Q: What is the target, and where does the binder sit on it?

A: It is an acyl carrier protein from Mycobacteriaceae. The binder, an antibody Fv, sits across helices and neighbouring loops that mix hydrophobic and acidic side chains. All structures and outcomes here are computed predictions, not laboratory measurements.

Q: The target sequence is: MKPSTPEAVSAALTEILRDDMNVDVRRVTPESRLIDDVGLDSVAFAVGMVAIEDKLGVALSEEDLLSCDTVGDLEAAILIKVPAAQANS

The starting design is: VH: EVQLVQSGAEVKKPGASVKVSCKASGYTFTSYYMHWVRQAPGQGLEWIGYIDPITGRATYARKFQGRVTMTADTSTSTVYMELSSLRSEDTAVYYCARPEKRFRGSFAYWGQGTLVTVSS VL: DVQVTQSPSSLSASVGDRVTITCRSSQSLQENLGFLGLSWYLHKPGKAPQLLIYEASKRASGVPDRFSGSGSGTDFTLTISSLQPEDFATYYCQQSFMPPTTFGQGTKVEIK

Folding the sequences together gives this model.
Amino acid sequence: MKPSTPEAVSAALTEILRDDMNVDVRRVTPESRLIDDVGLDSVAFAVGMVAIEDKLGVALSEEDLLSCDTVGDLEAAILIKVPAAQANS
Amino acid sequence: EVQLVQSGAEVKKPGASVKVSCKASGYTFTSYYMHWVRQAPGQGLEWIGYIDPITGRATYARKFQGRVTMTADTSTSTVYMELSSLRSEDTAVYYCARPEKRFRGSFAYWGQGTLVTVSS
Amino acid sequence: DVQVTQSPSSLSASVGDRVTITCRSSQSLQENLGFLGLSWYLHKPGKAPQLLIYEASKRASGVPDRFSGSGSGTDFTLTISSLQPEDFATYYCQQSFMPPTTFGQGTKVEIK
């Protein structure tokens, strides 16, 4: 089952950062800048986009990623796009 | 400077449709979602939905699903919201609002509002 | 959907008073990697709403420091430390933690 609640999405994103993108997640906060603080390069972004689609069911375009400066921005992009978030009452 | 300028007030009869425009300036139009929020007399703020101006895809609050259509024209930097099958309870001021960032929901910029009056 | 409920619905106050408004959400708004999606707005008749506070506690650009926000989880507050004449308005909280975004019913702050 793919995560659809904010807590579950946050947990899955933490695992993707740690396991697929090799990020030390112990000091990551919503304010952490993806490039300047976390240190992601183009390869890590490519790996991350594949993992996000595989594990969360969300496809992020290059334009979507260019709109994300921080980890919190990335989570917001995922949350607005998860399929279950659009259907719930 | 960011500006959102809306079309003028409308008076409609029940069952009609209304189309409100919101022209954006002072920023890259395609970089931000545009949201719509309304306020009926004596009531609070109510979110209607948003549109992604790049794809034209919109998401609507369940209450409005089936009656609202949002469109975007990137050549004029303008978003439209059309509400059909109008009822008296649709009388409200309709606002477009832009978030601080594309996917955020805190509305830093608002249009001046468009009063839509539905009277029988 | 996540609902937010404000308290009180209205209050009367004098210039210089400390005013506190609360917002309670139907679900916890906490997350580890996300921003705390709780915002406060000021709204006067005939004008567009004005963003005061975002992410529960951050003041928007140009907002005086007499406005402050706090809280986490389900309970949030807006505080005006010394009410000014221009602060008589209706205040709304908004959750944007989980789509669809929702607003509180509003708190009208009136002159005593």

How should I read the variants?

A: Each is compared with the working design, the best one so far. Binder residues are marked heavy or light, and all others are the target's. Numbering runs sequentially along each chain, not by an antibody scheme.

Q: What does light L33->D do in CDR-L1?

A: It ranks lower. The leucine rests against target L13, T14 and V71 and makes a backbone hydrogen bond to S10. With aspartate, the complex cannot be placed reliably. A charge probably suits that largely hydrophobic patch poorly.

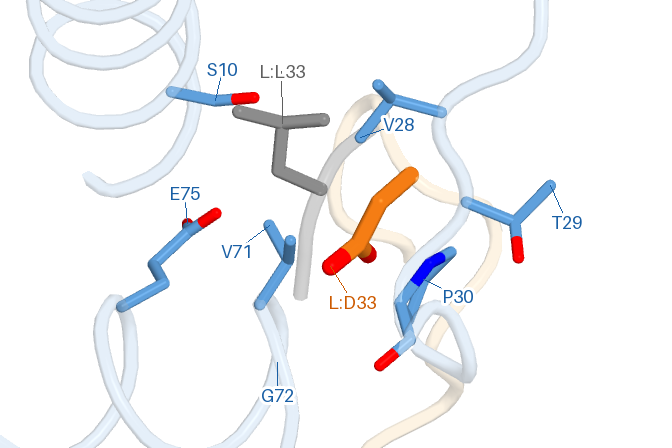
Light L33->D is laid onto the earlier pose near target S10, V71 and E75, with the old side chain gray, the new one orange and target residues blue. Dashes in these pictures mark polar contacts in a single prediction; the description keeps to bonds found in a majority of the models.

Q: And light F35->M, in the same loop?

A: This variant also ranks lower. Phenylalanine lies against target P30, E31 and G72, while methionine yields no dependable pose. Being hydrophobic is apparently not enough here.

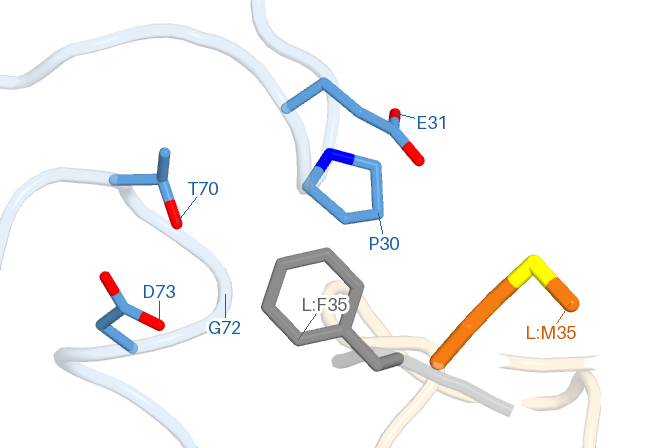
Light F35->M is shown beside target P30, E31 and G72.

Q: What about light F35->R?

A: Arginine ranks lower too. A positive charge might seem a good partner for target E31, which the ring touches, but the pose is too uncertain to support such a pairing.

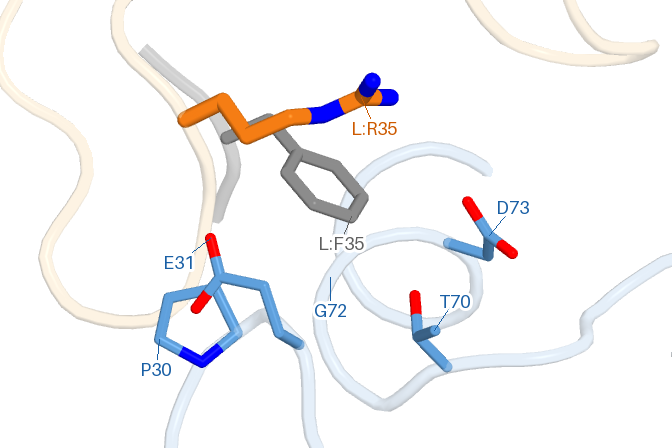
Light F35->R appears with target P30, E31 and D73.

Q: How does light G34->N fare next door?

A: It ranks lower, so the starting design stands. Glycine makes a backbone hydrogen bond to target E75, and the asparagine variant has no trustworthy placement. The loop may need glycine's flexibility or small size.

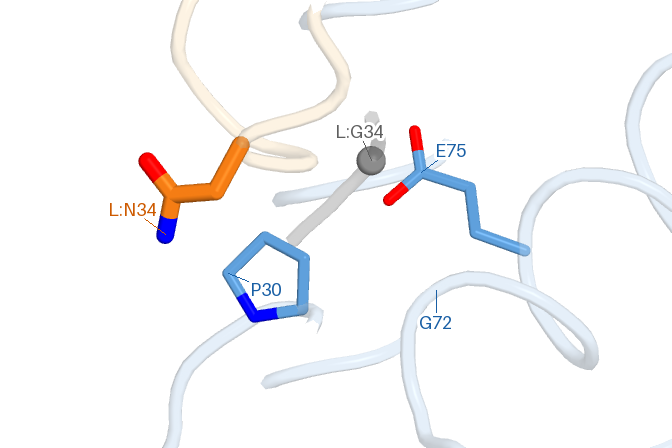
Light G34->N is overlaid on the earlier pose near target P30, G72 and E75.

Q: What happens with light F35->L?

A: It ranks higher and becomes the working design. Leucine trades the ring's contacts with target P30, E31 and G72 for packing against E75. Heavy Y50 gains a hydrogen bond to the I80 backbone, heavy K101 packs against D73, and light E31 meets S10. The backbone hydrogen bonds of light L33 and light G34 are lost, as is light P99's contact with A85. A compact, branched side chain may let the loop settle better than phenylalanine, methionine or arginine does.

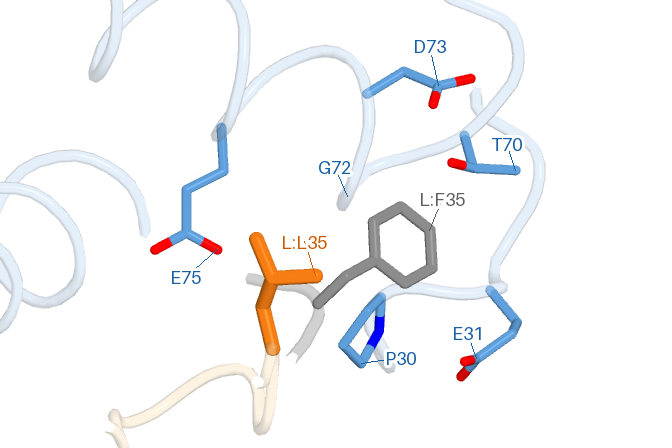
Light F35->L is shown among target P30, E31, G72 and E75.

Q: Moving to CDR-H3, what about heavy F103->S?

A: That ranks far lower. The ring spreads across target D64, C68, A76, A77, I80 and K81, and serine leaves the pose unresolved. A polar hydroxyl may be unwelcome on this mostly nonpolar surface.

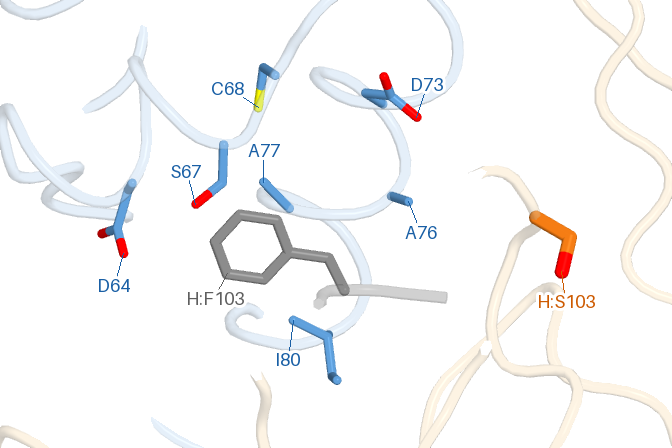
Heavy F103->S is laid onto the earlier pose near target C68, A76, A77 and I80.

Q: And its neighbour, heavy R102->L?

A: Again the variant ranks far lower. Arginine forms salt bridges with target E63 and D64 and leans on S67. Leucine gives no reliable pose, plausibly because it has no charge to offer these acids.

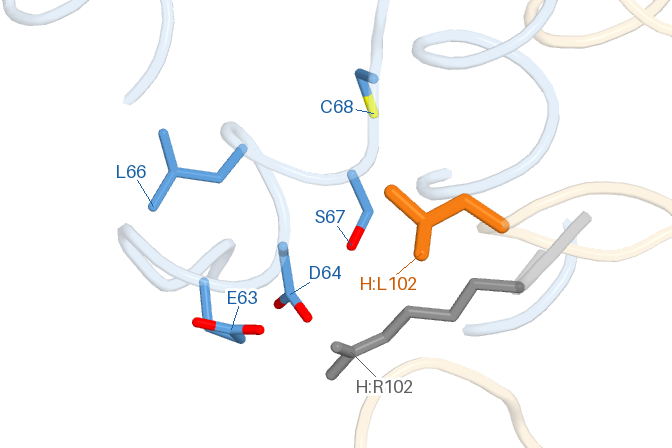
Heavy R102->L is overlaid on the earlier pose beside target E63, D64 and S67.

Q: What does light E31->T do in CDR-L1?

A: Threonine ranks higher and is carried forward. Glutamate only packs against target S10, whereas threonine keeps that contact and adds packing and a hydrogen bond with E75. Replacing an acid near another acid with a short hydrogen-bond donor is a likely benefit. Elsewhere, heavy F103 reaches S67 and light L35 reaches P30. Heavy Y50 loses its hydrogen bond to I80, heavy K101 its packing against D73, and light L33 its contact with V71.

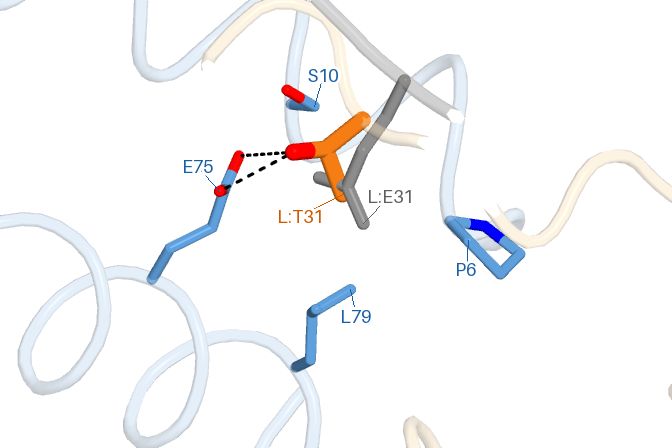
Light E31->T appears with target S10, E75 and L79.

Q: How does heavy R104->W compare, in CDR-H3?

A: It ranks lower. Arginine touches target G72 and A76 and forms a salt bridge with D73. Tryptophan retains the packing and both touches and hydrogen-bonds to D73, which suggests that a neutral bond does not make up for the charge pair.

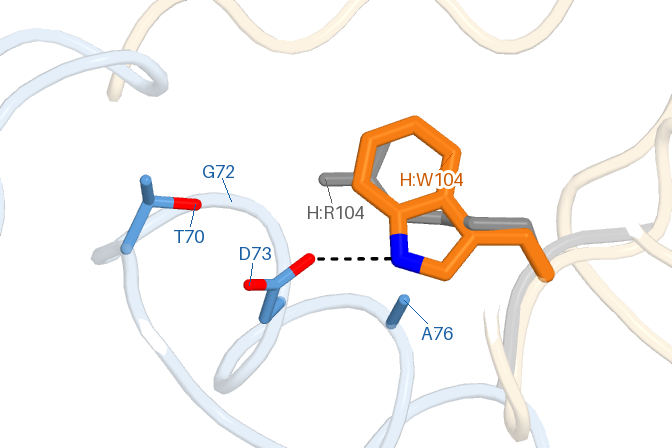
Heavy R104->W is shown against target G72, D73 and A76.

Q: What about heavy F103->Y?

A: Tyrosine ranks lower. It keeps most of the ring's contacts, apart from target S67, and adds a hydrogen bond to D64. However, heavy R102 loses its salt bridge to D64 and its contact with S67, and heavy I54 leaves E63. The hydroxyl may compete with the arginine for D64.

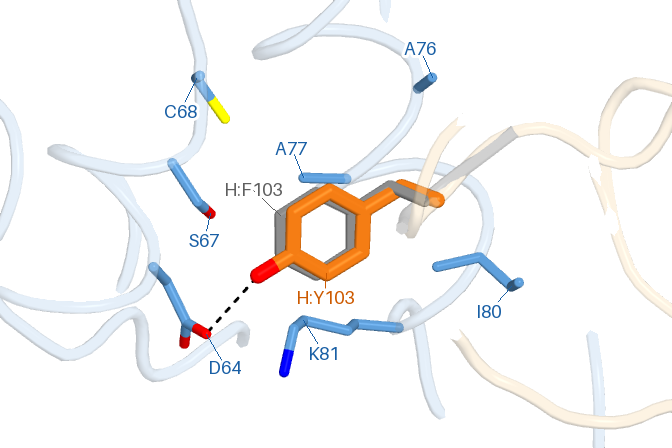
Heavy F103->Y sits among target D64, S67, C68 and I80.

Q: And light N32->L, in CDR-L1?

A: The ranking is about the same, so asparagine stays. Either residue lies against target S10 and A11 and makes a backbone hydrogen bond to S10, so the side-chain amide seems to add little.

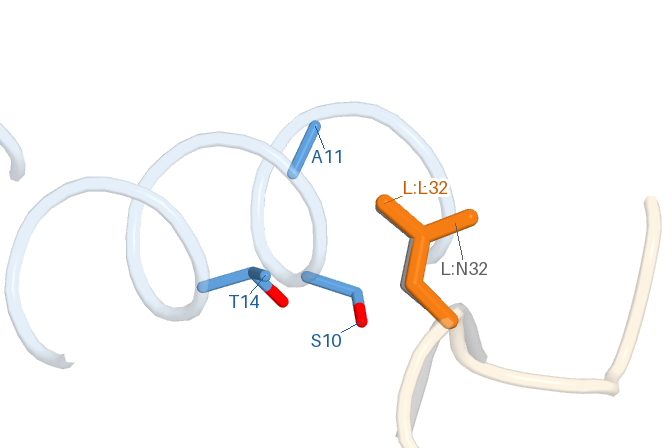
Light N32->L is drawn with target S10, A11 and T14.

Q: In CDR-L3, what does light F97->L do?

A: This replacement ranks higher and joins the working design. Leucine touches target P6 and L79, just as phenylalanine does. The gains lie elsewhere: heavy Y50 and heavy T59 hydrogen-bond to Q86, and heavy K101 packs against D73 again. The smaller side chain may allow the heavy chain to seat more closely.

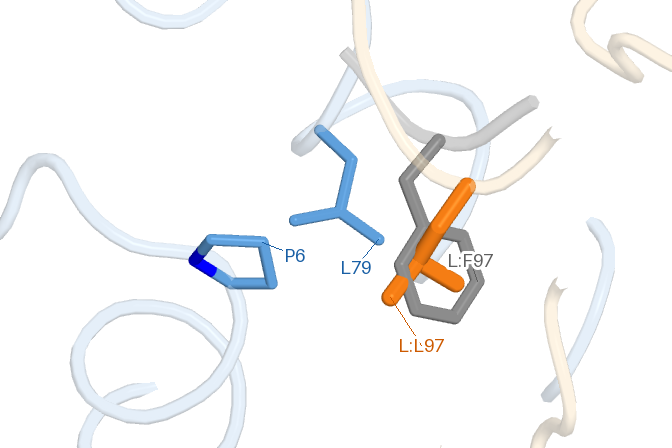
Light F97->L is shown beside target P6 and L79.

Q: What about light L97->G at that position?

A: Glycine ranks far lower. It only grazes target P6 and L79, both heavy-chain hydrogen bonds to Q86 disappear, and light M98 loses contact with A85. The position seems to need enough nonpolar bulk to fill the space, with leucine fitting better than a ring.

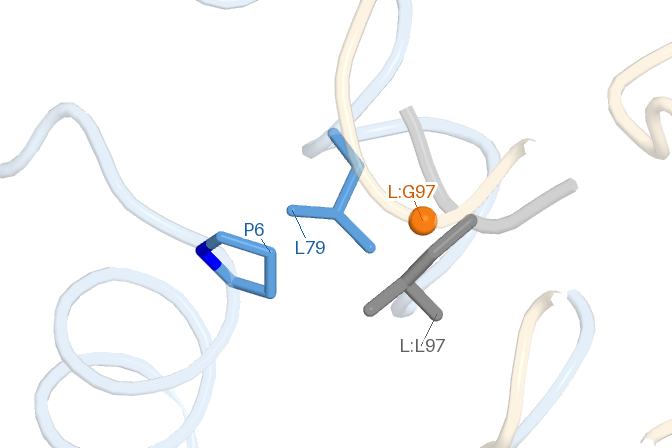
Light L97->G is shown beside target P6 and L79.

Q: How does heavy T59->L fare in CDR-H2?

A: It ranks about level and is not kept. Threonine hydrogen-bonds to target Q86 and touches S89. Leucine instead rests against A85 and Q86, while light P100 loses its contact with S89. The new packing may offset the lost bond.

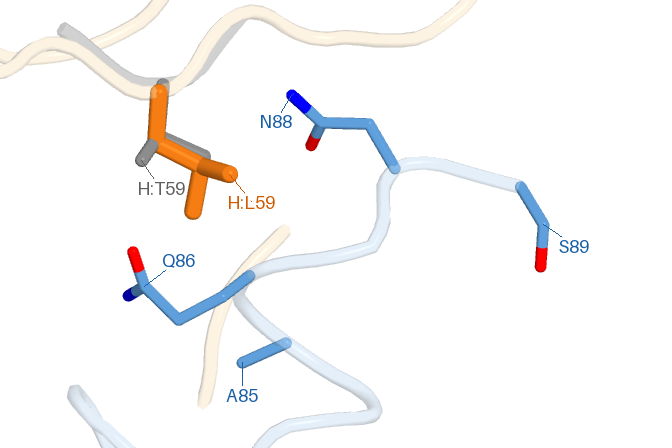
Heavy T59->L appears with target A85, Q86 and S89.

Q: Back in CDR-H3, what about heavy R104->N?

A: The variant ranks lower. Arginine's salt bridge with target D73 and contact with G72 vanish, and asparagine makes no lasting contact of its own. Heavy Y50 regains its bond to the I80 backbone, but heavy T59 loses its bond to Q86, heavy F103 leaves K81, and light P100 leaves S89. As with tryptophan, the missing charge is the likely cost.

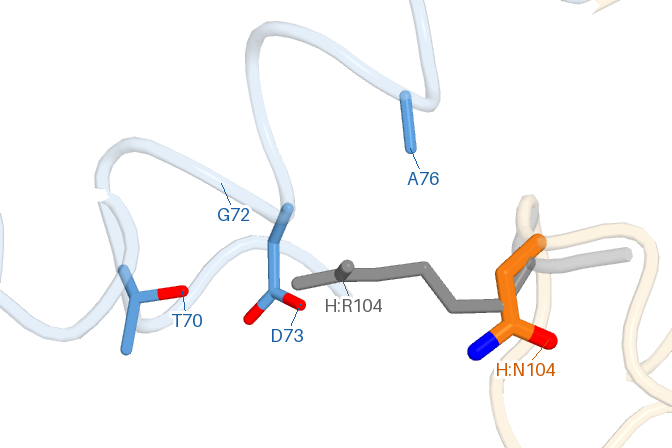
Heavy R104->N is drawn near target G72, D73 and A76.

Q: And heavy F103->A?

A: Alanine ranks about the same, and phenylalanine stays. Of the ring's broad packing, only the contact with target A77 survives. Heavy Y33 gains a hydrogen bond to D64, heavy R102 packs against E63, heavy Y50 switches its bond from Q86 to the I80 backbone, and light P100 leaves S89.

These shifts may compensate, though the contacts do not fully explain the result. Lost bulk alone is therefore a poor account of serine's large drop. Serine and tyrosine both bring a hydroxyl, which may be the problem, but each is compared with an earlier working design.

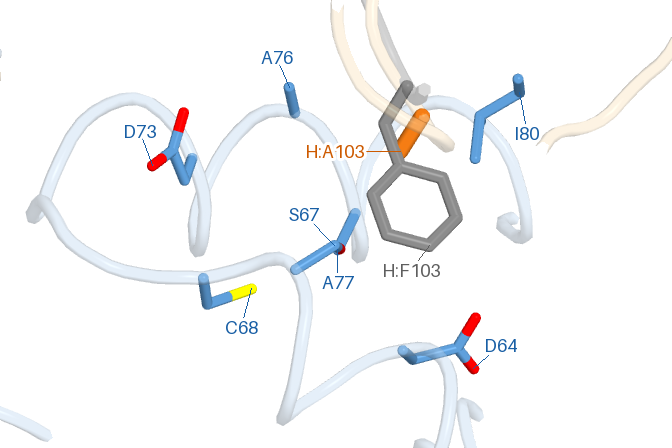
Heavy F103->A sits among target D64, C68, A77 and I80.

Q: What does heavy T59->V do?

A: It leaves the ranking essentially unchanged, so threonine remains. Valine has a similar shape without the hydroxyl, and it touches target Q86 in place of the hydrogen bond and the S89 contact. That bond again looks dispensable.

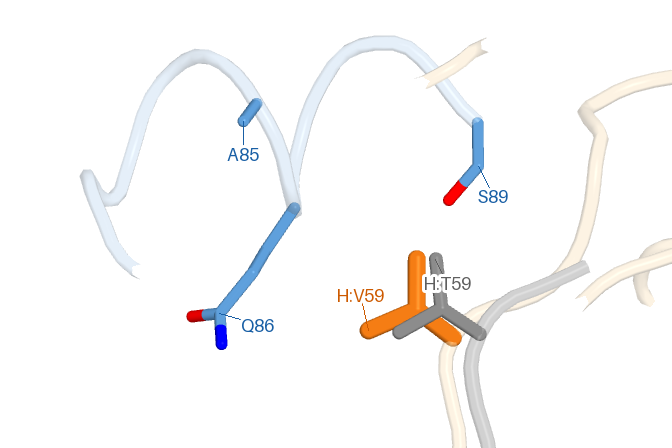
Heavy T59->V is shown with target A85, Q86 and S89.

Q: And heavy R57->N, also in CDR-H2?

A: The two rank about equally, and arginine stays. It merely brushes target Q86, and asparagine has no persistent contact, so there seems little to lose or gain.

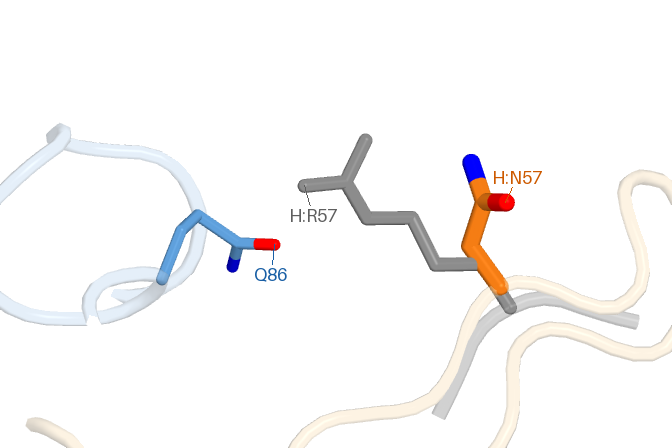
Heavy R57->N appears near target Q86.

Q: Which design is best overall?

A: The one carrying light F35->L / light E31->T / light F97->L. It ranks far higher than the start, and its interface is predicted with confidence.

Its sequence is: VH: EVQLVQSGAEVKKPGASVKVSCKASGYTFTSYYMHWVRQAPGQGLEWIGYIDPITGRATYARKFQGRVTMTADTSTSTVYMELSSLRSEDTAVYYCARPEKRFRGSFAYWGQGTLVTVSS VL: DVQVTQSPSSLSASVGDRVTITCRSSQSLQTNLGLLGLSWYLHKPGKAPQLLIYEASKRASGVPDRFSGSGSGTDFTLTISSLQPEDFATYYCQQSLMPPTTFGQGTKVEIK

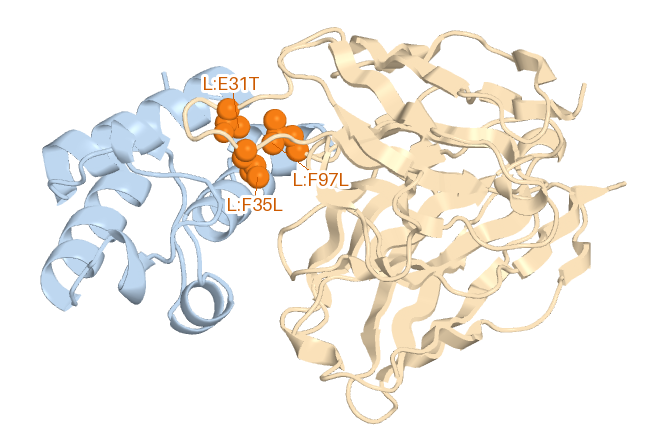
The whole final complex has the target in pale blue and the binder in pale orange, with side chains that differ from the start as orange spheres.

Q: So what does this target want from a binder?

A: The predictions favor positive charge in CDR-H3, with heavy R102 facing target E63 and D64, and heavy R104 joining heavy K101 at D73. On the light chain they favor medium-sized nonpolar side chains: light L33 against L13 and T14, light L35 against P30 and E75, and light L97 against P6 and L79. They also prefer a short hydrogen-bond donor, light T31, beside E75, and glycine over asparagine at light 34.

Heavy 103 does best when nonpolar, with phenylalanine and alanine about level. Heavy 57, heavy 59 and light 32 tolerate the replacements tried.

The predictions argue against acids at light 31 or 33, methionine or arginine at light 35, and hydroxyl-bearing side chains at heavy 103. They also disfavor removing the charge at heavy 102 or 104, or the side chain at light 97.